# Editing a minibinder against an Enterococcus acylphosphatase

The target, an acylphosphatase from Enterococcus: MKKHINVTGRVQGVGFRYTTYQLALEIGLTGTVKNEEDSSVTIEAVGTEAQMAQFLEKLEQPQNPFAKVSHISQSEDPGIKDYDQFRVVY

The starting binder, 90 residues long: SEERRQELIEVMRGVFDDAKRVFREGGIYAVIEETEKYQEKYKDDRKARYVANNGFDLVQEVIFKAHKLPKEEILRLLKEEQERVLKALQ

In silico complex, binder last:
């Protein structure tokens, strides 16, 4: 399962990207997380259906007290690379 | 333009300079407050705001990774990260 995920809210400059990376490692997803110029964060995630469901649930309620998620949009994207790890993209 | 490029480099320099200054007295919460001041300062400059957000995320990453270290060591790591980032922007 491969998903393109876009997150809006108070999600840049507050450590959300790093805590998203830690969450992905804990669950076992591979992919990327990147800040966008429009103040959103884009995630490309690869994993099982169960891993993806857990990730999306926890992403909506981040453990990071400085971050606030307003909206998550998601779509399946079979064009996403088969990443072998999860990386923050700068 | 080269002038604009240098302006954005100075935004990044300012992020680290201000983050170190406010972290010394007020810790991570003061850094979060400083992030919000940059959002207001650059409210009409999307690119500068994006550069600032990336800078504060890099700052937060250092602080989160080093949270068990003494404050002065965290400040030293922030200085090292600033030097690395500014060199990469040249």
């Amino acid at each position: 399962m491969k998903k393109h995920i876009n997150v809006t809210g108070r999600v840049q400059g507050v450590g959300f990207r790093y805590t998203t990376y830690q969450l992905a490692l804990e669950i076992g997803l591979t992919g990327t997380v990147k800040n966008e110029e429009d103040s959103s964060v884009t995630i490309e995630a690869v994993g099982t259906e169960a891993q993806m469901a857990q990730f999306l649930e926890k992403l909506e309620q981040p453990q990071n007290p400085f971050a606030k998620v307003s909206h998550i949009s998601q779509s399946e994207d079979p064009g996403i690379k088969d990443y072998d790890q999860f990386r923050v993209v700068y | 333009s080269e002038e604009r490029r240098q302006e954005l480099i100075e935004v990044m320099r300012g992020v680290f300079d201000d983050a170190k200054r406010v972290f010394r007295e007020g810790g991570i919460y003061a850094v979060i407050e400083e992030t919000e001041k940059y959002q207001e300062k650059y409210k009409d400059d999307r690119k500068a705001r994006y550069v600032a957000n990336n800078g504060f995320d890099l700052v937060q990453e250092v602080i989160f990774k080093a949270h068990k270290l003494p404050k002065e060591e965290i400040l030293r790591l922030l200085k090292e990260e600033q030097e690395r980032v500014l060199k990469a922007l040249q």

The site centres on the target's Gln12-Gly13-Val14-Gly15 loop and the following helix, which carries Arg17 and Tyr18. Around them lie Arg10, the Asn35 to Asp38 stretch, Phe66 and Tyr90. The binder faces this surface with its second and third helices.

All structures and binding effects here are model predictions, not experimental findings. Each round edits the template, the best design so far.

## Round 1: I28L/Y50D/N54Y

Binder Ile28 rests on target Phe66, Tyr50 lies along target Asn35 to Glu37, and Asn54 hydrogen-bonds to target Arg17 and Asn35. Do these edits affect binding?

Prediction: They seem to, and binding weakens sharply. No reliable pose emerges. An aspartate beside acidic target residues and a bulky ring at 54 are both suspects.

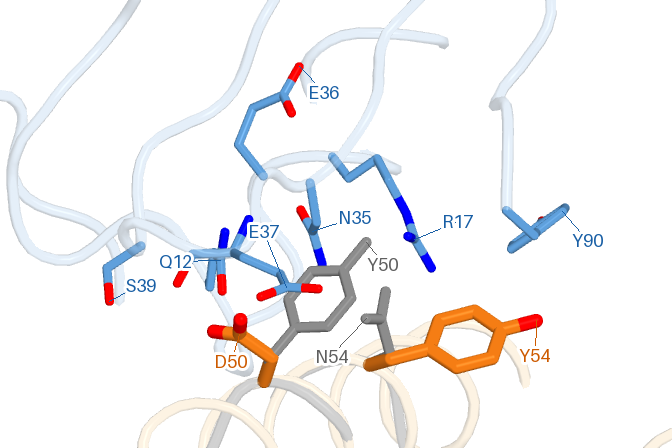
Y50D and N54Y laid onto the template's pose near target Arg17, Asn35 and Glu37, with old side chains gray, new ones orange and target residues blue. Only one of the repeated predictions is pictured each time, with dashes for its possible hydrogen bonds; the text counts only contacts that most of the models share.

## Round 2: D57P

Binder Asp57, in helix 3, hydrogen-bonds to the target's backbone at Gly13, Val14 and Gly15, and to Asn35. Does D57P sacrifice binding strength?

Prediction: Yes, a great deal. The variant has no dependable placement. Proline cannot replace the carboxylate's hydrogen bonds and may also distort the helix.

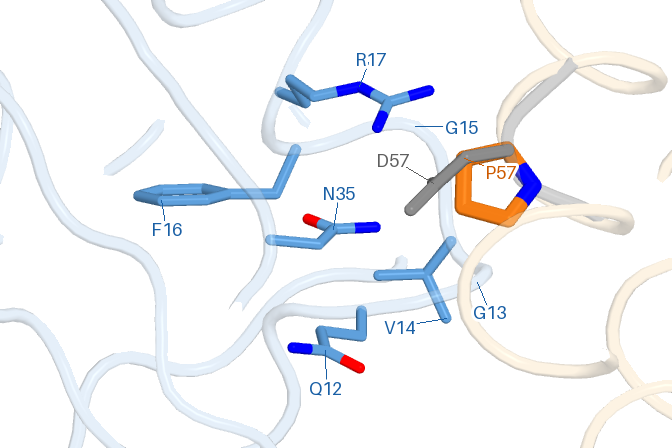
D57P laid onto the template's pose beside target Gly13 to Arg17.

## Round 3: R46H/N54W/F64L

Binder Arg46 hydrogen-bonds to target Glu37's backbone, Asn54 links target Arg17 and Asn35, and Phe64 meets target Tyr18. Would these edits leave binding unaffected?

Prediction: No, binding would drop steeply. The pose becomes uncertain. Tryptophan may crowd the polar spot at 54, though the three edits cannot be separated.

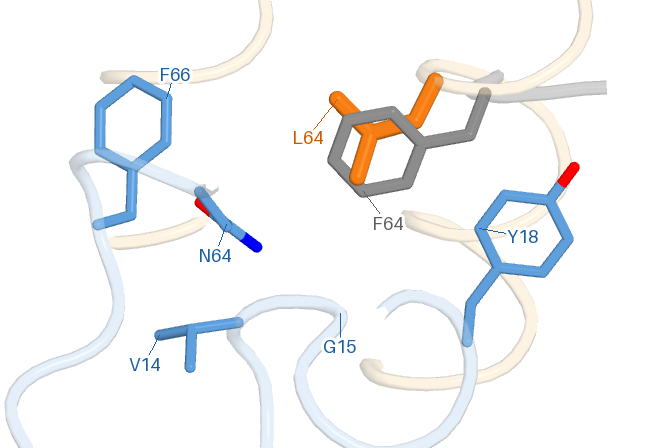
F64L near target Tyr18 and Phe66.

## Round 4: I28F/R46I/N54Q

Binder Ile28 touches target Phe66, Arg46 reaches target Glu37 and Asp38, and Asn54 bonds to target Arg17 and Asn35. Does this variant gain or lose affinity?

Prediction: It loses heavily. Phe28 and Gln54 keep their partners, but Ile46 only grazes Glu37. Losing arginine beside an acidic loop is a plausible cause, though not an isolated one.

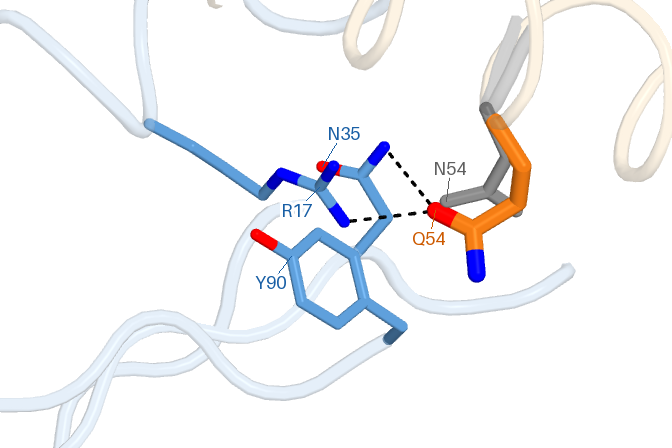
N54Q with target Arg17, Asn35 and Tyr90.

## Round 5: K47D

Binder Lys47, in helix 3, forms a salt bridge with target Glu37. Does K47D change how the binder binds?

Prediction: It appears to, with much weaker binding. Asp47 puts a negative charge close to Glu37, probably turning attraction into repulsion.

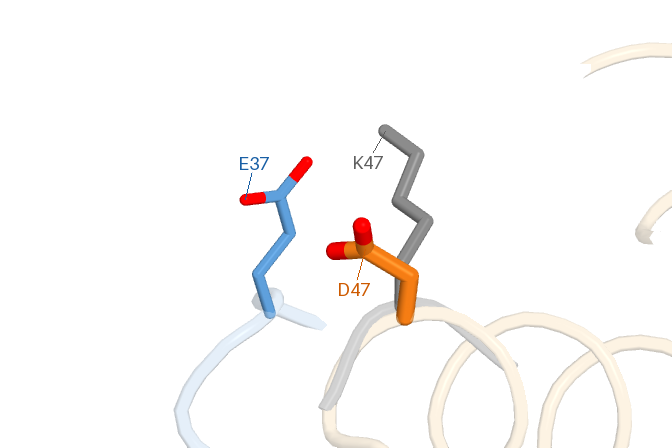
K47D beside target Glu37.

## Round 6: I32W/K47H/N53T

Binder Ile32 sits against target Val14 and Phe66, Lys47 pairs with target Glu37, and Asn53 hydrogen-bonds to target Gln12. Do these edits cost binding strength?

Prediction: Yes, strength falls. Trp32 leaves Val14 for the target's Asn64 to Phe66, and binder Ile28 loses Phe66. His47 touches Glu37 without a salt bridge, while Thr53 keeps its bond. New backbone hydrogen bonds from binder Gln60 apparently do not compensate.

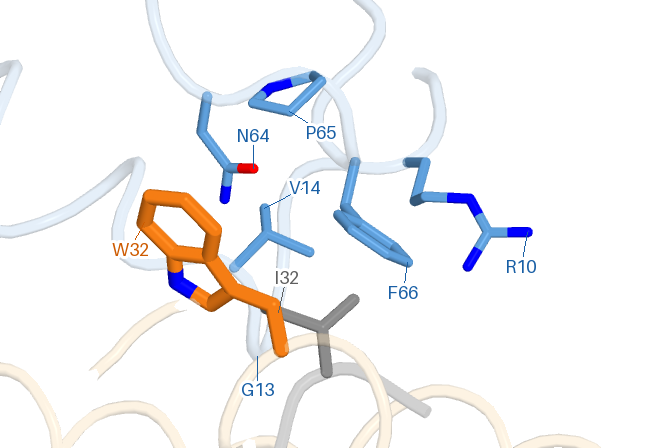
I32W near target Val14, Asn64, Pro65 and Phe66.

## Round 7: E36D/E61I/F64L

Binder Glu36 forms a salt bridge with target Arg10. Glu61 and Phe64 touch target Tyr18, and Glu61 also hydrogen-bonds to target Tyr90. Is binding indifferent to these edits?

Prediction: No, binding would drop. Asp36 keeps the bridge, Ile61 and Leu64 still reach Tyr18, and binder Asp57 gains a bridge to target Arg17. The lost Tyr90 hydrogen bond or the smaller side chain at 64 may be responsible.

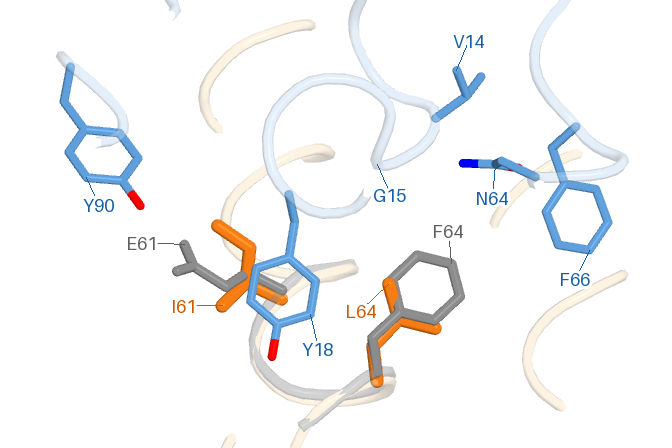
E61I and F64L around target Tyr18, Phe66 and Tyr90.

## Round 8: R46I/D57E/E61L

Binder Arg46, Asp57 and Glu61 hydrogen-bond to the target's Glu37 backbone, glycine loop and Tyr90, respectively. Does affinity rise or fall with these edits?

Prediction: It falls a long way. No convincing complex forms. Glutamate may be too long for the loop, but two other polar contacts are removed at the same time.

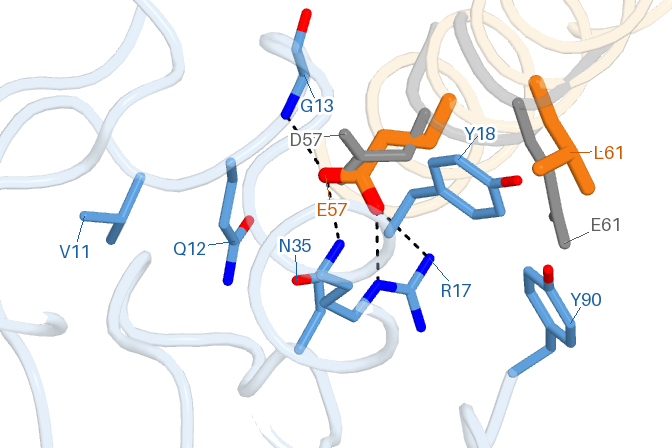
D57E and E61L near target Gly13, Arg17, Tyr18 and Tyr90.

## Round 9: R46Q/D57Q/Q60N

Binder Arg46 meets target Glu37 and Asp38, Asp57 grips the glycine loop, and Gln60 lies against target Val14 and Gly15. Do these edits influence binding?

Prediction: They seem to, and binding is far weaker. The binder finds no settled pose. Neutral glutamine at 57 probably suits the loop's backbone NH groups less well than a carboxylate, although either other edit could contribute.

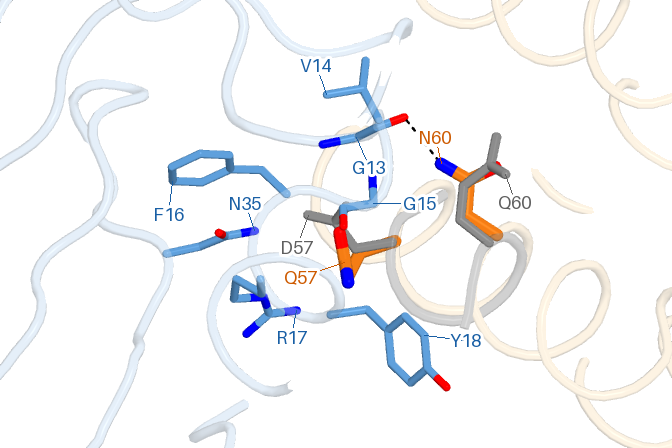
D57Q and Q60N beside target Gly13 to Tyr18.

## Round 10: I28V/T35I/F56Y

Binder Ile28 contacts target Phe66. Thr35 and Phe56 both touch target Gly13, with Thr35 hydrogen-bonding to its backbone. Do these edits give up binding strength?

Prediction: Yes, much of it. All three new residues keep their packing partners, and the hydrogen bond at 35 disappears. These modest contact changes do not explain so large a loss.

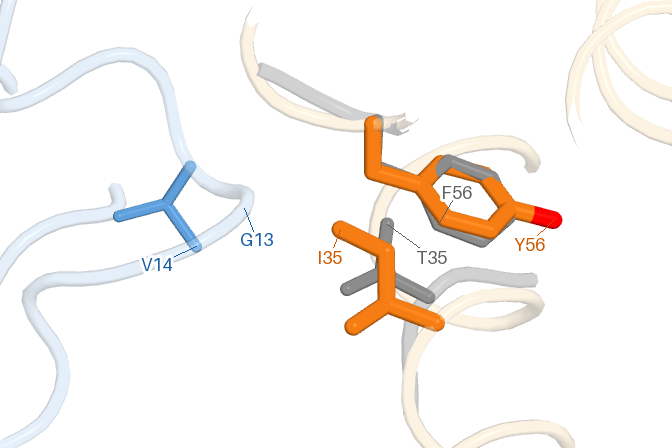
T35I and F56Y beside target Gly13 and Val14.

## Round 11: D57Y

Binder Asp57 accepts several hydrogen bonds from the target's glycine loop. Would D57Y leave binding as it is?

Prediction: No, binding would plunge. No trustworthy pose remains. Tyrosine tolerates a helix far better than proline, so the missing carboxylate looks like the shared problem, perhaps worsened here by bulk.

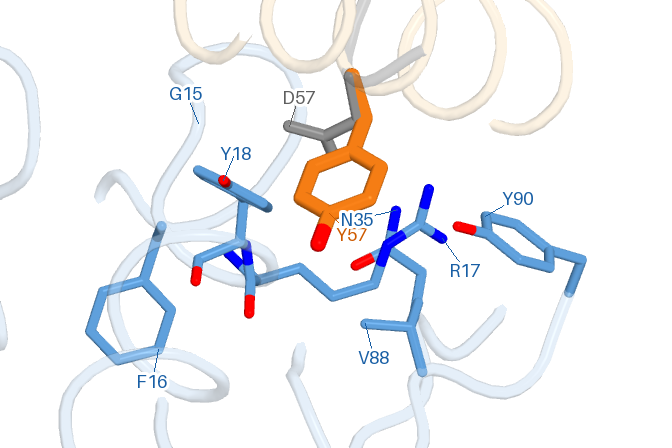
D57Y laid onto the template's pose near target Gly15, Arg17, Tyr18 and Asn35.

## Round 12: Q60Y

Binder Gln60, in helix 3, rests against target Val14 and Gly15. Does Q60Y gain or lose affinity?

Prediction: It loses affinity. Tyr60 adds a hydrogen bond to target Gly13's backbone, but binder Thr35 loses its own, and Ile32 loses target Val14. The rigid ring seems to displace its neighbours.

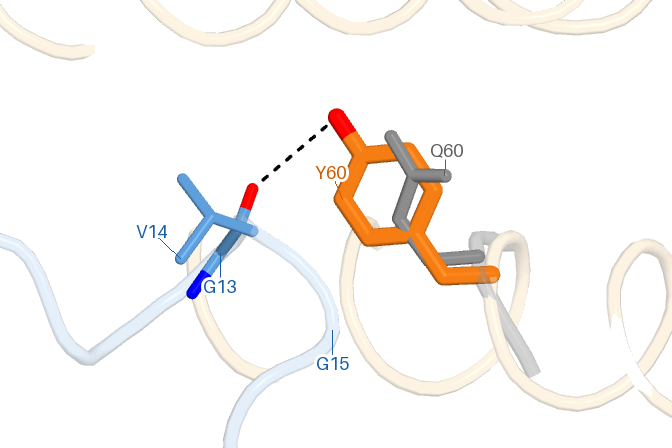
Q60Y against target Gly13, Val14 and Gly15.

## Round 13: I63V

Binder Ile63, in helix 3, has no lasting contact with the target. Does I63V affect binding?

Prediction: It doesn't appear to. Val63 also stays clear of the target, so trimming one carbon probably leaves the interface undisturbed.

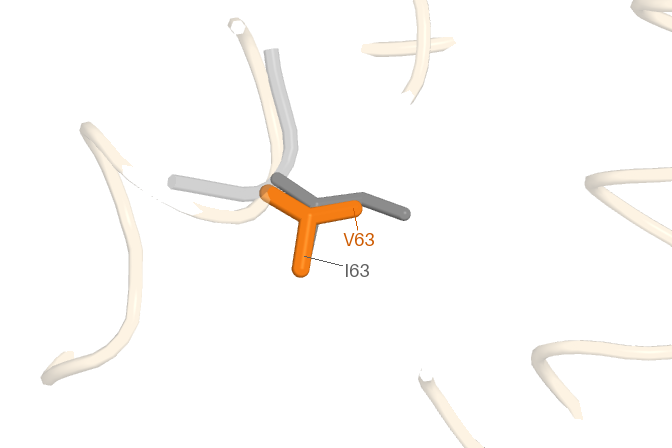
I63V, with no target residue close enough to draw.

## Round 14: D57E/L58H/E61R

Binder Asp57 holds the glycine loop, while Leu58 and Glu61 contact target Tyr90. Do these edits sacrifice binding strength?

Prediction: Yes, severely. The complex is again poorly defined. Keeping a negative charge at 57 is not enough in this combination, which also reverses the charge at 61.

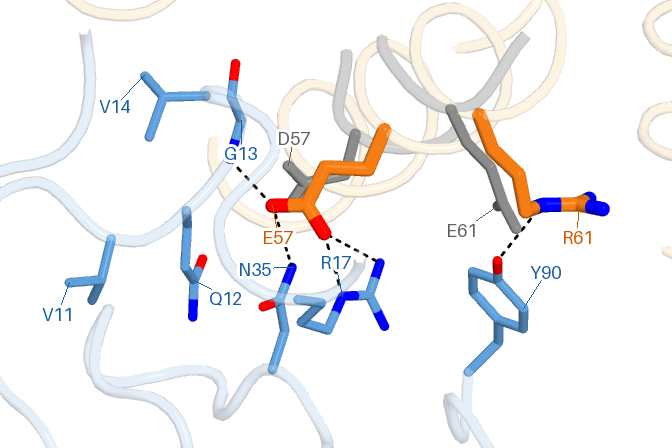
D57E and E61R near target Gly13, Arg17, Asn35 and Tyr90.

## Round 15: T35M/Y50F/L69D

Binder Thr35 hydrogen-bonds to target Gly13's backbone, and Tyr50 to target Asn35's. Leu69, in a binder loop, makes no stable target contact. Would these edits leave binding unaffected?

Prediction: No, binding would rise, and this variant becomes the template. Met35 still touches Gly13, Phe50 still covers target Asn35 to Glu37, and Asp69 stays off the target. Both hydrogen bonds are gone, so neither seems essential. Nonpolar packing may suit these spots, but no single edit can take the credit.

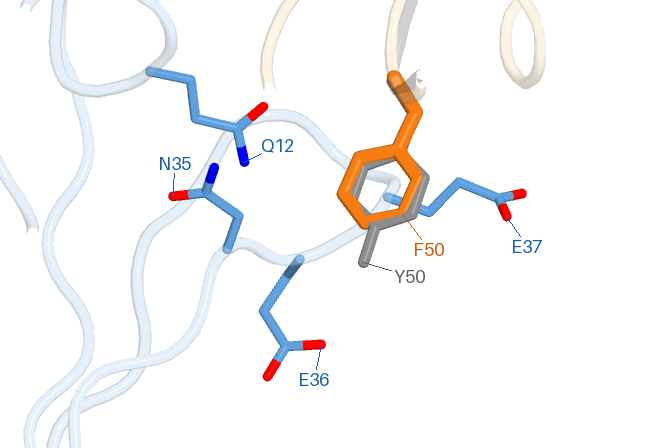
Y50F beside target Asn35, Glu36 and Glu37.

## Round 16: K20M

Binder Lys20, in helix 1, has no regular partner on the target. Does K20M gain or lose affinity?

Prediction: Neither, and the template stays. Met20 is also away from the interface, which likely explains the indifference.

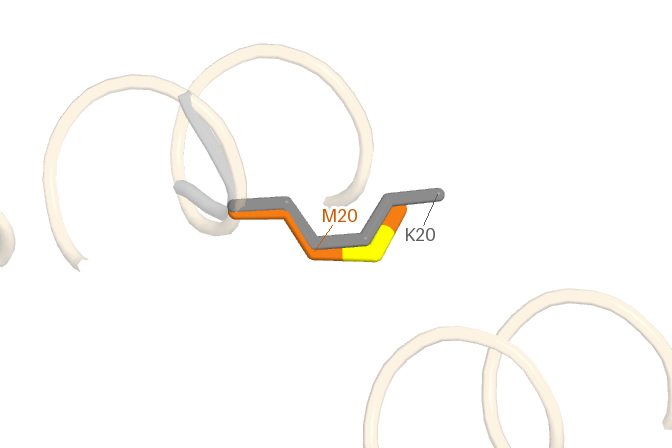
K20M, with no target residue near enough to show.

## Round 17: Q60M

Binder Gln60 lies against target Val14 and Gly15. Does Q60M affect binding?

Prediction: It seems to. Binding improves, and the edit joins the template. Met60 keeps both contacts and reaches target Phe66. Binder Phe64 gains target Thr19, while Asn54 loses its bond to target Arg17. Flexible, nonpolar methionine probably fills this hydrophobic patch without the crowding tyrosine seemed to cause.

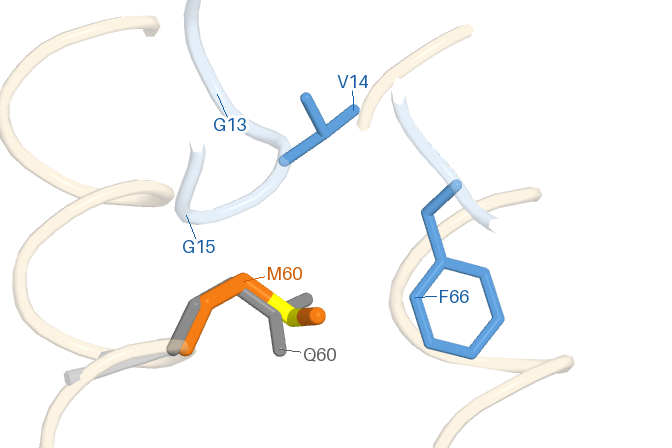
Q60M with target Val14, Gly15 and Phe66.

## Round 18: D57W

In this template, binder Asp57 bonds to the glycine loop and target Asn35, and forms a salt bridge with target Arg17. Does D57W cost binding strength?

Prediction: Yes, a very large amount. No credible pose survives. Like proline and tyrosine, tryptophan presumably cannot stand in for a compact anion.

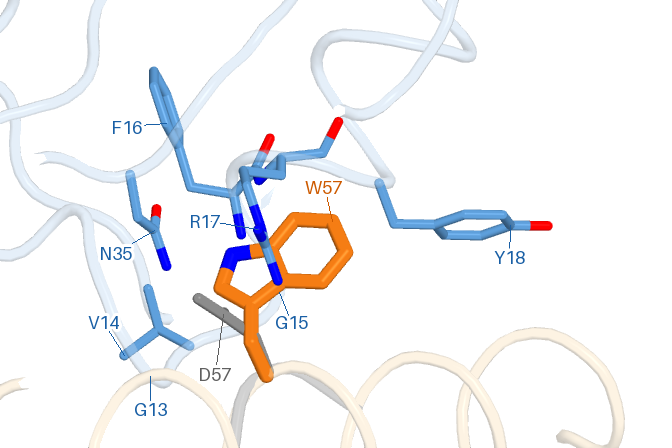
D57W laid onto the template's pose among target Gly13 to Tyr18 and Asn35.

## What this target wants

The best design carries T35M/Y50F/Q60M/L69D. It has a confidently modelled interface and is predicted to bind far better than the start.

Its sequence: SEERRQELIEVMRGVFDDAKRVFREGGIYAVIEEMEKYQEKYKDDRKARFVANNGFDLVMEVIFKAHKDPKEEILRLLKEEQERVLKALQ

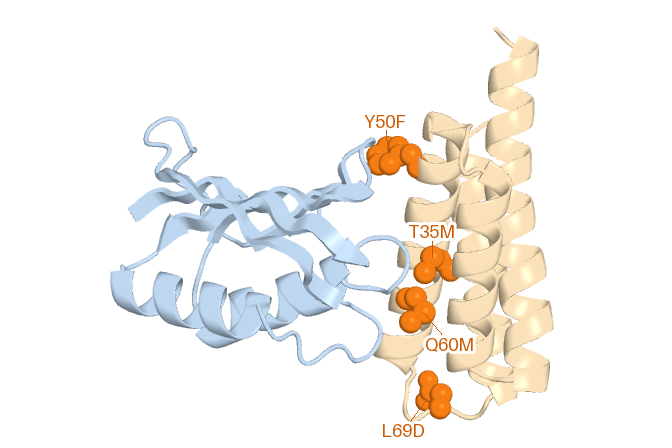
The final complex, with the target pale blue, the binder pale orange and side chains that differ from the start as orange spheres.

Above all, the predictions favor aspartate at binder position 57, facing the target's Gly13 to Gly15 backbone, Arg17 and Asn35. Every variant that replaces it loses a reliable pose, although glutamate and glutamine appear only alongside other edits.

Around that anchor they favor nonpolar packing: binder Ile28, Tyr29, Ile32, Met60 and Phe64 on the patch around target Val14 and Phe66, Met35 and Phe56 on target Gly13, and Phe50 along target Asn35 to Glu37. Methionine at 60 is the only gain traced to a single edit.

At the edges they favor positive charge facing target Glu37, from binder Lys47 and probably Arg46. Binder Glu36, Asn53, Asn54 and Glu61 keep polar links to target Arg10, Gln12, Asn35 and Tyr90, respectively, though none is tested alone. The predictions argue against an acid at 47 and tyrosine at 60 and, less certainly, against bulky rings at 32 and 54.